The target is a transcriptional antiterminator from Pseudomonadota: MSASTEYIPVSCEFHDRLEDLATLRKQASISFVDDGGAQQQRSAVIKDVFAREGADYLTLSSGETVRLDRLVEVDGYKLADFPPDCAI

The starting binder is a nanobody: QVQLVESGGGLVQAGGSLRLSCAASGFTYPIYAMAWYRQAPGKEREWVAAILVRYGLTRYADSVKGRFTISRDNAKNTVYLQMNSLKPEDTAVYYCNVKTRVSLSVYEDYWGQGTQVTVSA

The site centers on a helical stretch of the target, where acidic D16, E19 and D20 lead into T23 and L24, with R25 and K26 in the loop beyond. Residues are numbered sequentially along each chain, with no antibody numbering scheme. Every structure and binding effect here is a computational prediction, not a measurement. Each mutant is built from, and compared with, the best design so far, which we call the incumbent.

The binder's L52, in CDR2, rests against the target's D20, T23 and L24. If the incumbent acquires L52S, which way does predicted binding move? Sharply downward. The mutant has no reliable binding pose. Serine is small and polar, so it probably leaves bare the surface that leucine covers.

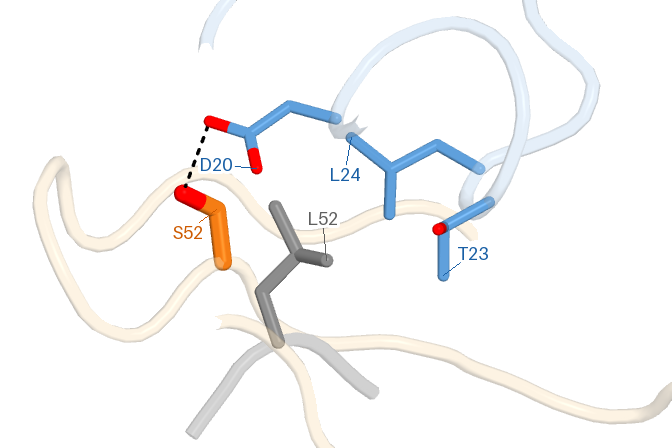
L52S near the target's D20, T23 and L24, with the old side chain gray, the new one orange and target residues blue. Each close-up shows one of several predicted models, with close polar atoms joined by dashes; the text counts only contacts that most of the models share.

In CDR3, the binder's Y107 hydrogen-bonds to the target's D16 and lies against E19. What is the net effect of changing it along with L52, in L52N/Y107P? A large predicted loss, again without a dependable pose. Asparagine is near leucine's size but polar, and proline cannot donate tyrosine's hydrogen bond. Either could be responsible.

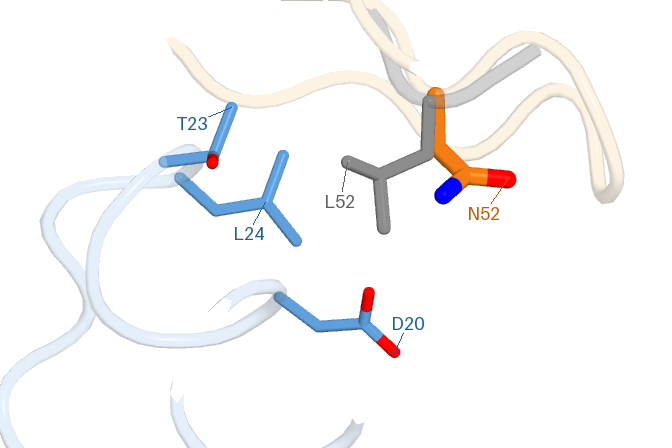
L52N overlaid on the incumbent's pose, near target D20, T23 and L24.

The binder's Y32, in CDR1, hydrogen-bonds to the target's D20 and D16 backbone and touches E19. Its R59, in CDR2, bonds to the L24 backbone and leans on L24 and K26. Would Y32N/R59V be a gain or a loss? A predicted loss, with the pose left uncertain. Both replacements are shorter and may fall short of those partners.

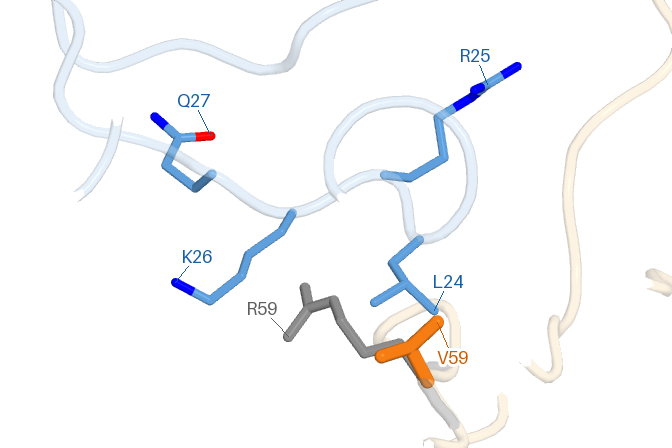
R59V overlaid on the incumbent's pose, near target L24, R25 and K26.

The binder's L57, also in CDR2, only grazes the target's L24. Where does L57V take binding? Upward, the prediction says, and this mutant becomes the incumbent. Valine grazes L24 just as lightly, so the contacts do not explain the gain.

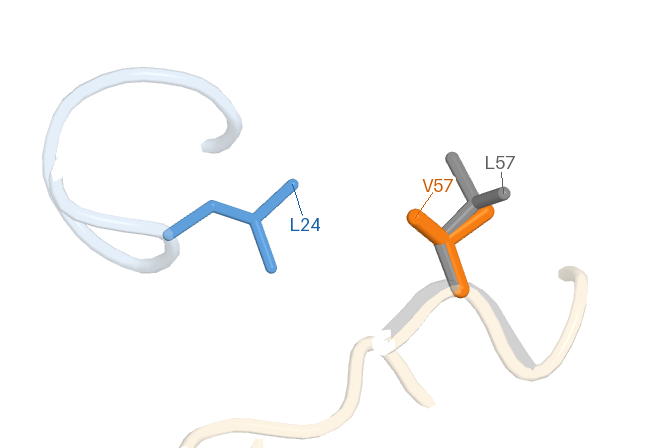
L57V beside the target's L24.

The binder's L52 and R59 both touch the target's L24. What happens with L52Y/R59M? Predicted binding falls steeply, and no clear pose emerges. Tyrosine may be too bulky for leucine's place, while methionine keeps much of arginine's length but lacks its hydrogen-bond donors.

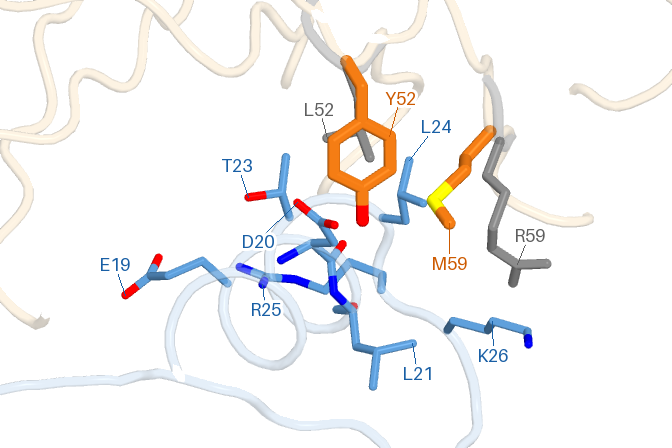
L52Y/R59M overlaid on the incumbent's pose, near target D20, T23, L24 and K26.

Over in CDR3, the binder's L104 nestles against the target's C12, C86 and I88. Does changing it together with L52, in L52Y/L104M, help or hurt? It hurts the prediction badly, and the pose is unreliable. Methionine is a fairly conservative substitute, so suspicion falls on the tyrosine shared with the previous mutant, though neither mutation is tested alone.

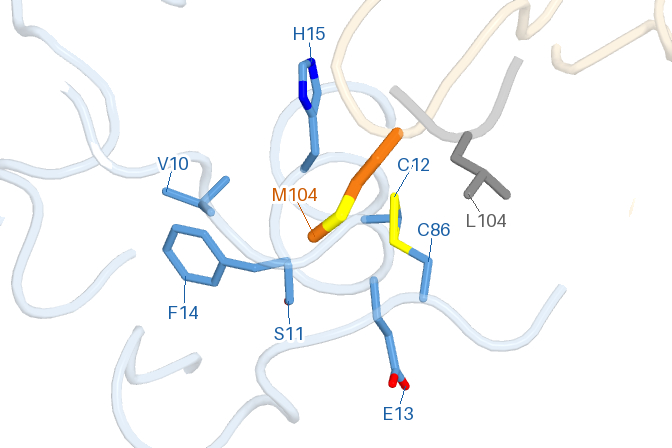
L104M overlaid on the incumbent's pose, near target C12, H15 and C86.

Suppose L104 changes alongside Y107, the binder's link to the target's D16 and E19. Which way does L104I/Y107N move binding? Downward in the prediction, without a trustworthy pose. Isoleucine branches closer to the backbone and may fit differently against the cysteines, and asparagine lacks tyrosine's reach and flat ring. Their effects cannot be separated.

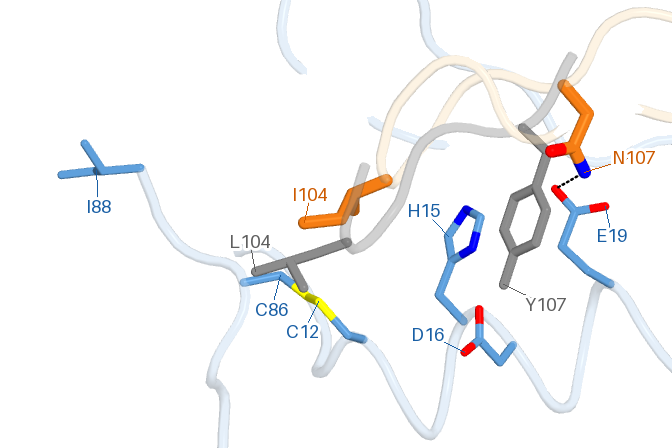
L104I/Y107N near target C12, D16, E19 and C86.

The binder's Y55, in CDR2, makes no lasting contact with the target, while its S105, in CDR3, touches H15. What is the net effect of Y55F/S105R? A predicted gain, and both mutations carry forward. R105 lies along the target's P9, C12 and H15 and hydrogen-bonds to the V10 backbone, although the binder's L104 loses touch with I88. F55 still has no regular partner. Arginine's longer reach is the likelier cause, but the two mutations arrive together.

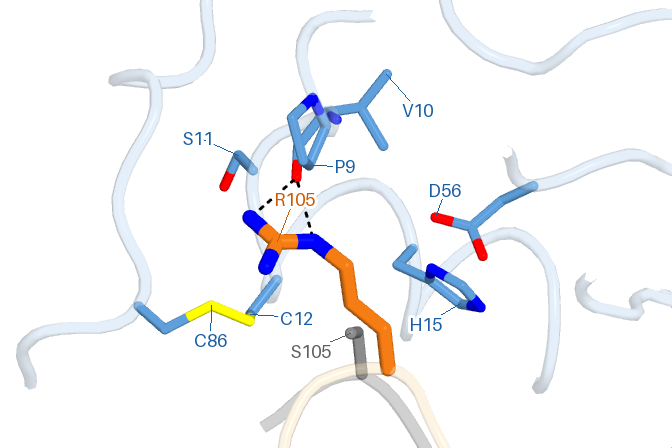
S105R among the target's P9, V10, C12 and H15.

The binder's K99, in CDR3, forms a salt bridge with the target's E19. Is K99R a gain or a loss? A predicted loss. Arginine keeps the bridge and adds a hydrogen bond to T23, but its neighbors shift. The binder's Y32 gains contact with E19 and trades its backbone bond from D16 to D20, and the framework's W47 loses its bond to the T23 backbone. The larger charged group may nudge the interface out of register.

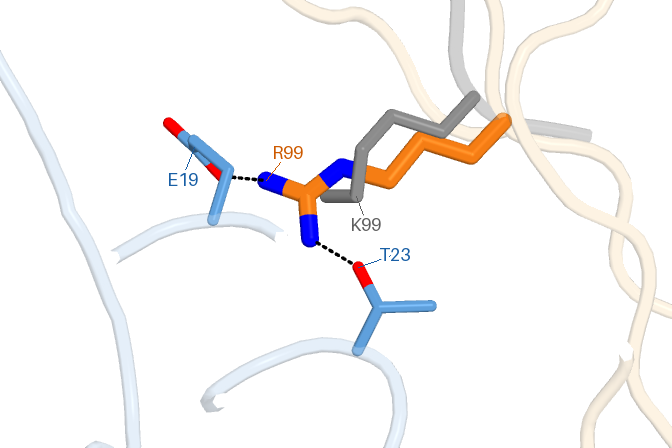
K99R beside the target's E19 and T23.

The binder's A33, in CDR1, just brushes the target's T23. Where would A33Y send binding? Far downward, as modelled, with no convincing pose. There is probably no room for a ring here: a light contact need not mean an empty pocket.

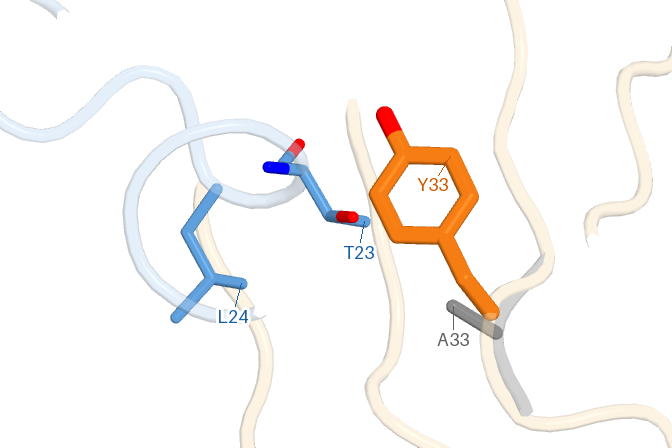
A33Y overlaid on the incumbent's pose, near target T23 and L24.

The binder's V106, in CDR3, has no consistent partner on the target. What does V106R do overall? It improves predicted binding and joins the incumbent. R106 makes a salt bridge with the target's D56, apparently reaching a charge that valine cannot use. Elsewhere, the binder's R54 settles against R17 and gains a salt bridge to D20, and its K99 lies closer against E19, which may also contribute.

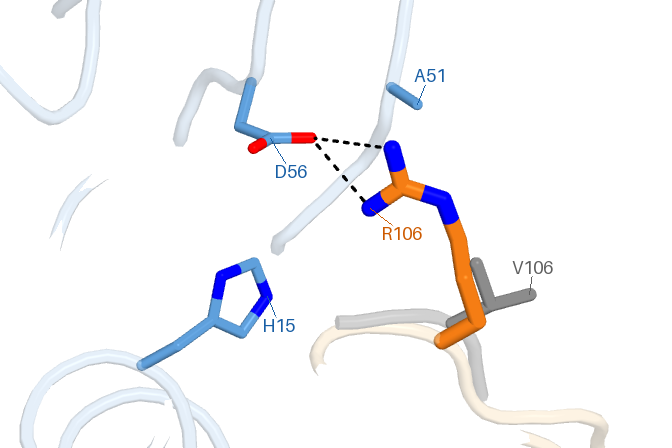
V106R near the target's H15, A51 and D56.

That R54 now pairs with the target's D20 while sitting beside the like-charged R17, and the binder's R101, in CDR3, pairs with D16. Would R54L/R101T be a gain or a loss? A large predicted loss, with no reliable pose. Any relief from repulsion by R17 seems outweighed by removing the charges that meet the aspartates.

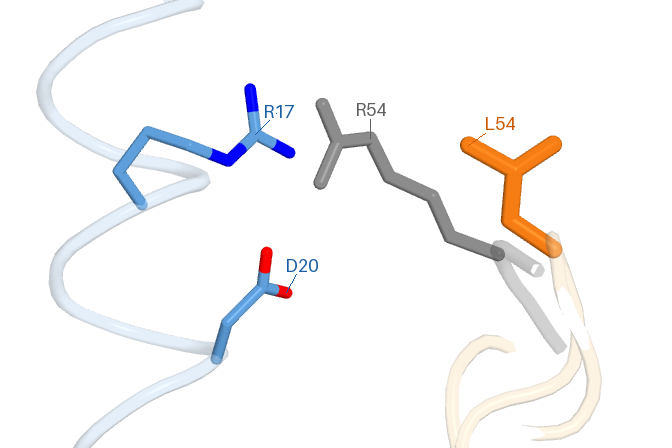
R54L overlaid on the incumbent's pose, near target R17 and D20.

The target surface under the binder's L52 includes acidic D20 as well as T23 and L24. Which way does L52K move binding? Steeply downward in the prediction, and the pose is uncertain. Despite the nearby acid, lysine probably puts a charge where nonpolar packing is needed. Together with the other substitutions here, this suggests that both leucine's shape and its hydrophobicity matter.

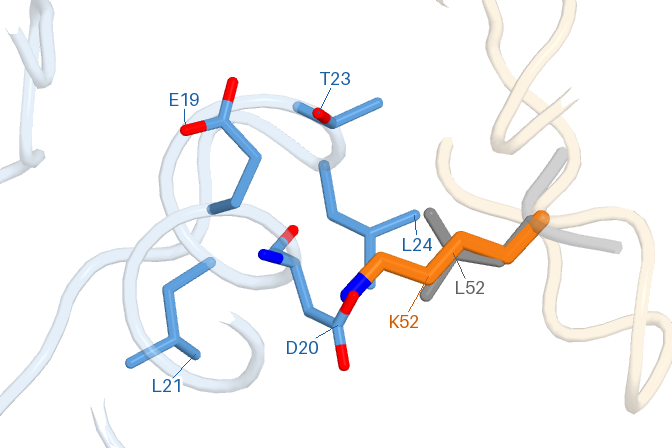
L52K overlaid on the incumbent's pose, near target D20, T23 and L24.

What is the net effect of R101W, which changes the binder's salt-bridge partner for the target's D16? A predicted loss. Tryptophan finds no stable contact, while the binder's Y32 stops resting against D20 and its W47 loses the bond to the T23 backbone. A large neutral ring seems a poor substitute for the charge.

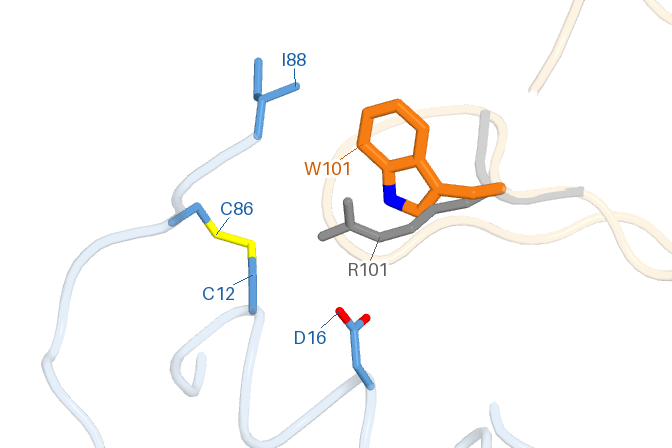
R101W near the target's C12, D16, C86 and I88.

At that same position facing the target's D16, is R101Y a gain or a loss? A predicted loss too. Tyrosine only skims D16. The binder's Y32 swaps packing against D20 for a bond to its backbone, and its R105 slips off P9. With both aromatics faring worse, the positive charge looks like what counts.

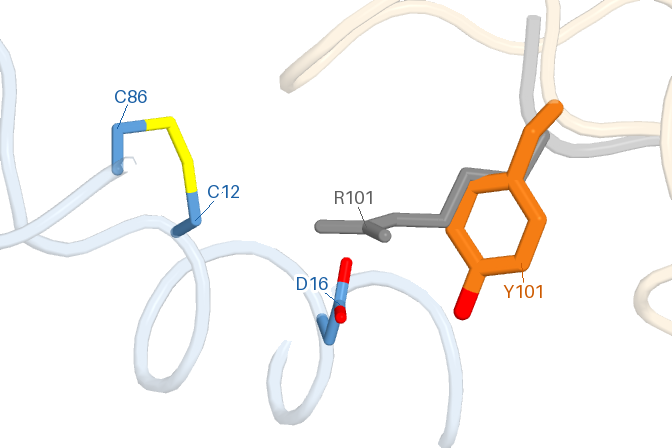
R101Y near the target's C12, D16 and C86.

In the incumbent, the binder's R105 lies along the target's P9, C12 and H15, hydrogen-bonds with V10 and H15, and forms a salt bridge with D85. Where does R105K take binding? Downward, by prediction. Lysine keeps V10, C12 and the packing against H15, but gives up P9 and the H15 hydrogen bond, and pairs with D56 instead of D85. The binder's R54 also lets go of R17 and D20, and its W47 loses the T23 bond. Charge alone seems insufficient without arginine's broad, flat tip.

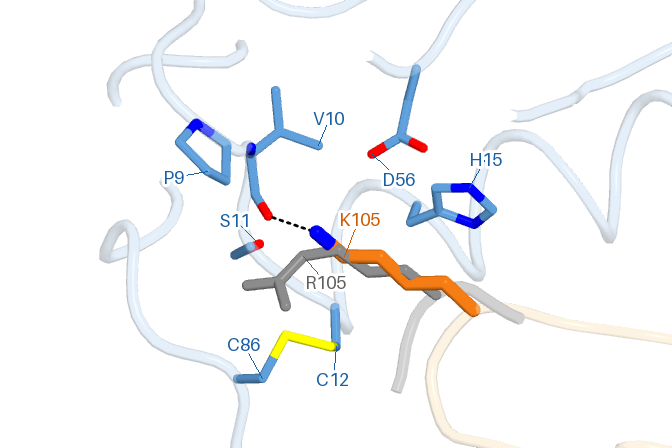
R105K among the target's P9, V10, C12, H15 and D56.

The binder's Y32 spans the target's D16, E19 and D20, and its Y107 meets D16 and E19. What is the net effect of Y32K/Y107H? A large predicted loss. H107 preserves tyrosine's contacts, whereas K32 is left with just a salt bridge to D16. The binder's R105 gains D56 but leaves P9, its R54 loses the D20 bridge, and its K99 packs less against E19. Losing the ring at position 32 is the likelier cause, though it is not isolated.

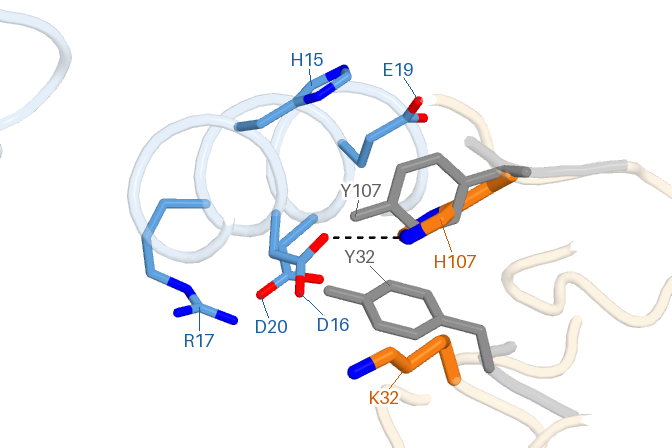
Y32K/Y107H near the target's D16, E19 and D20.

The best design overall carries Y55F/L57V/S105R/V106R. It has a confidently modelled interface and is predicted to bind far better than the starting nanobody.

Its sequence is: QVQLVESGGGLVQAGGSLRLSCAASGFTYPIYAMAWYRQAPGKEREWVAAILVRFGVTRYADSVKGRFTISRDNAKNTVYLQMNSLKPEDTAVYYCNVKTRVSLRRYEDYWGQGTQVTVSA

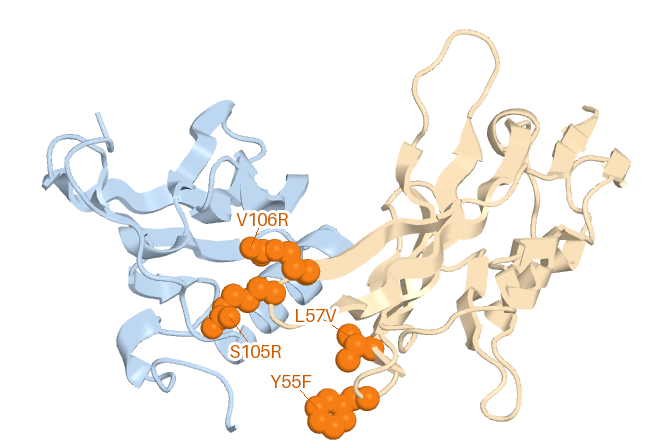
The final complex, with the target pale blue, the binder pale orange and side chains that differ from the start as orange spheres.

The predictions favor a binder that covers the target's T23 and L24 with leucine at position 52 and keeps position 33 small. Around that center, the binder's W47, Y37, A50 and R59 hold the stretch from T23 to K26. The target's acidic helix is best met by a mixture of rings and charges: tyrosines at binder positions 32 and 107, lysine at 99 for E19, and arginines at 101 for D16 and 54 for D20, although the tyrosines and R54 change only in double mutants. At the edge, the predictions favor keeping L104 against the target's cysteines, with arginine at 105 reaching P9, V10, H15 and D85, and arginine at 106 reaching D56. Valine at 57 is preferred for reasons the contacts leave open.

They disfavor polar, charged or bulky replacements at binder position 52, a large ring at 33, and aromatics at 101. They also caution against treating lysine and arginine as interchangeable: this target is predicted to prefer lysine at 99 and arginine at 105.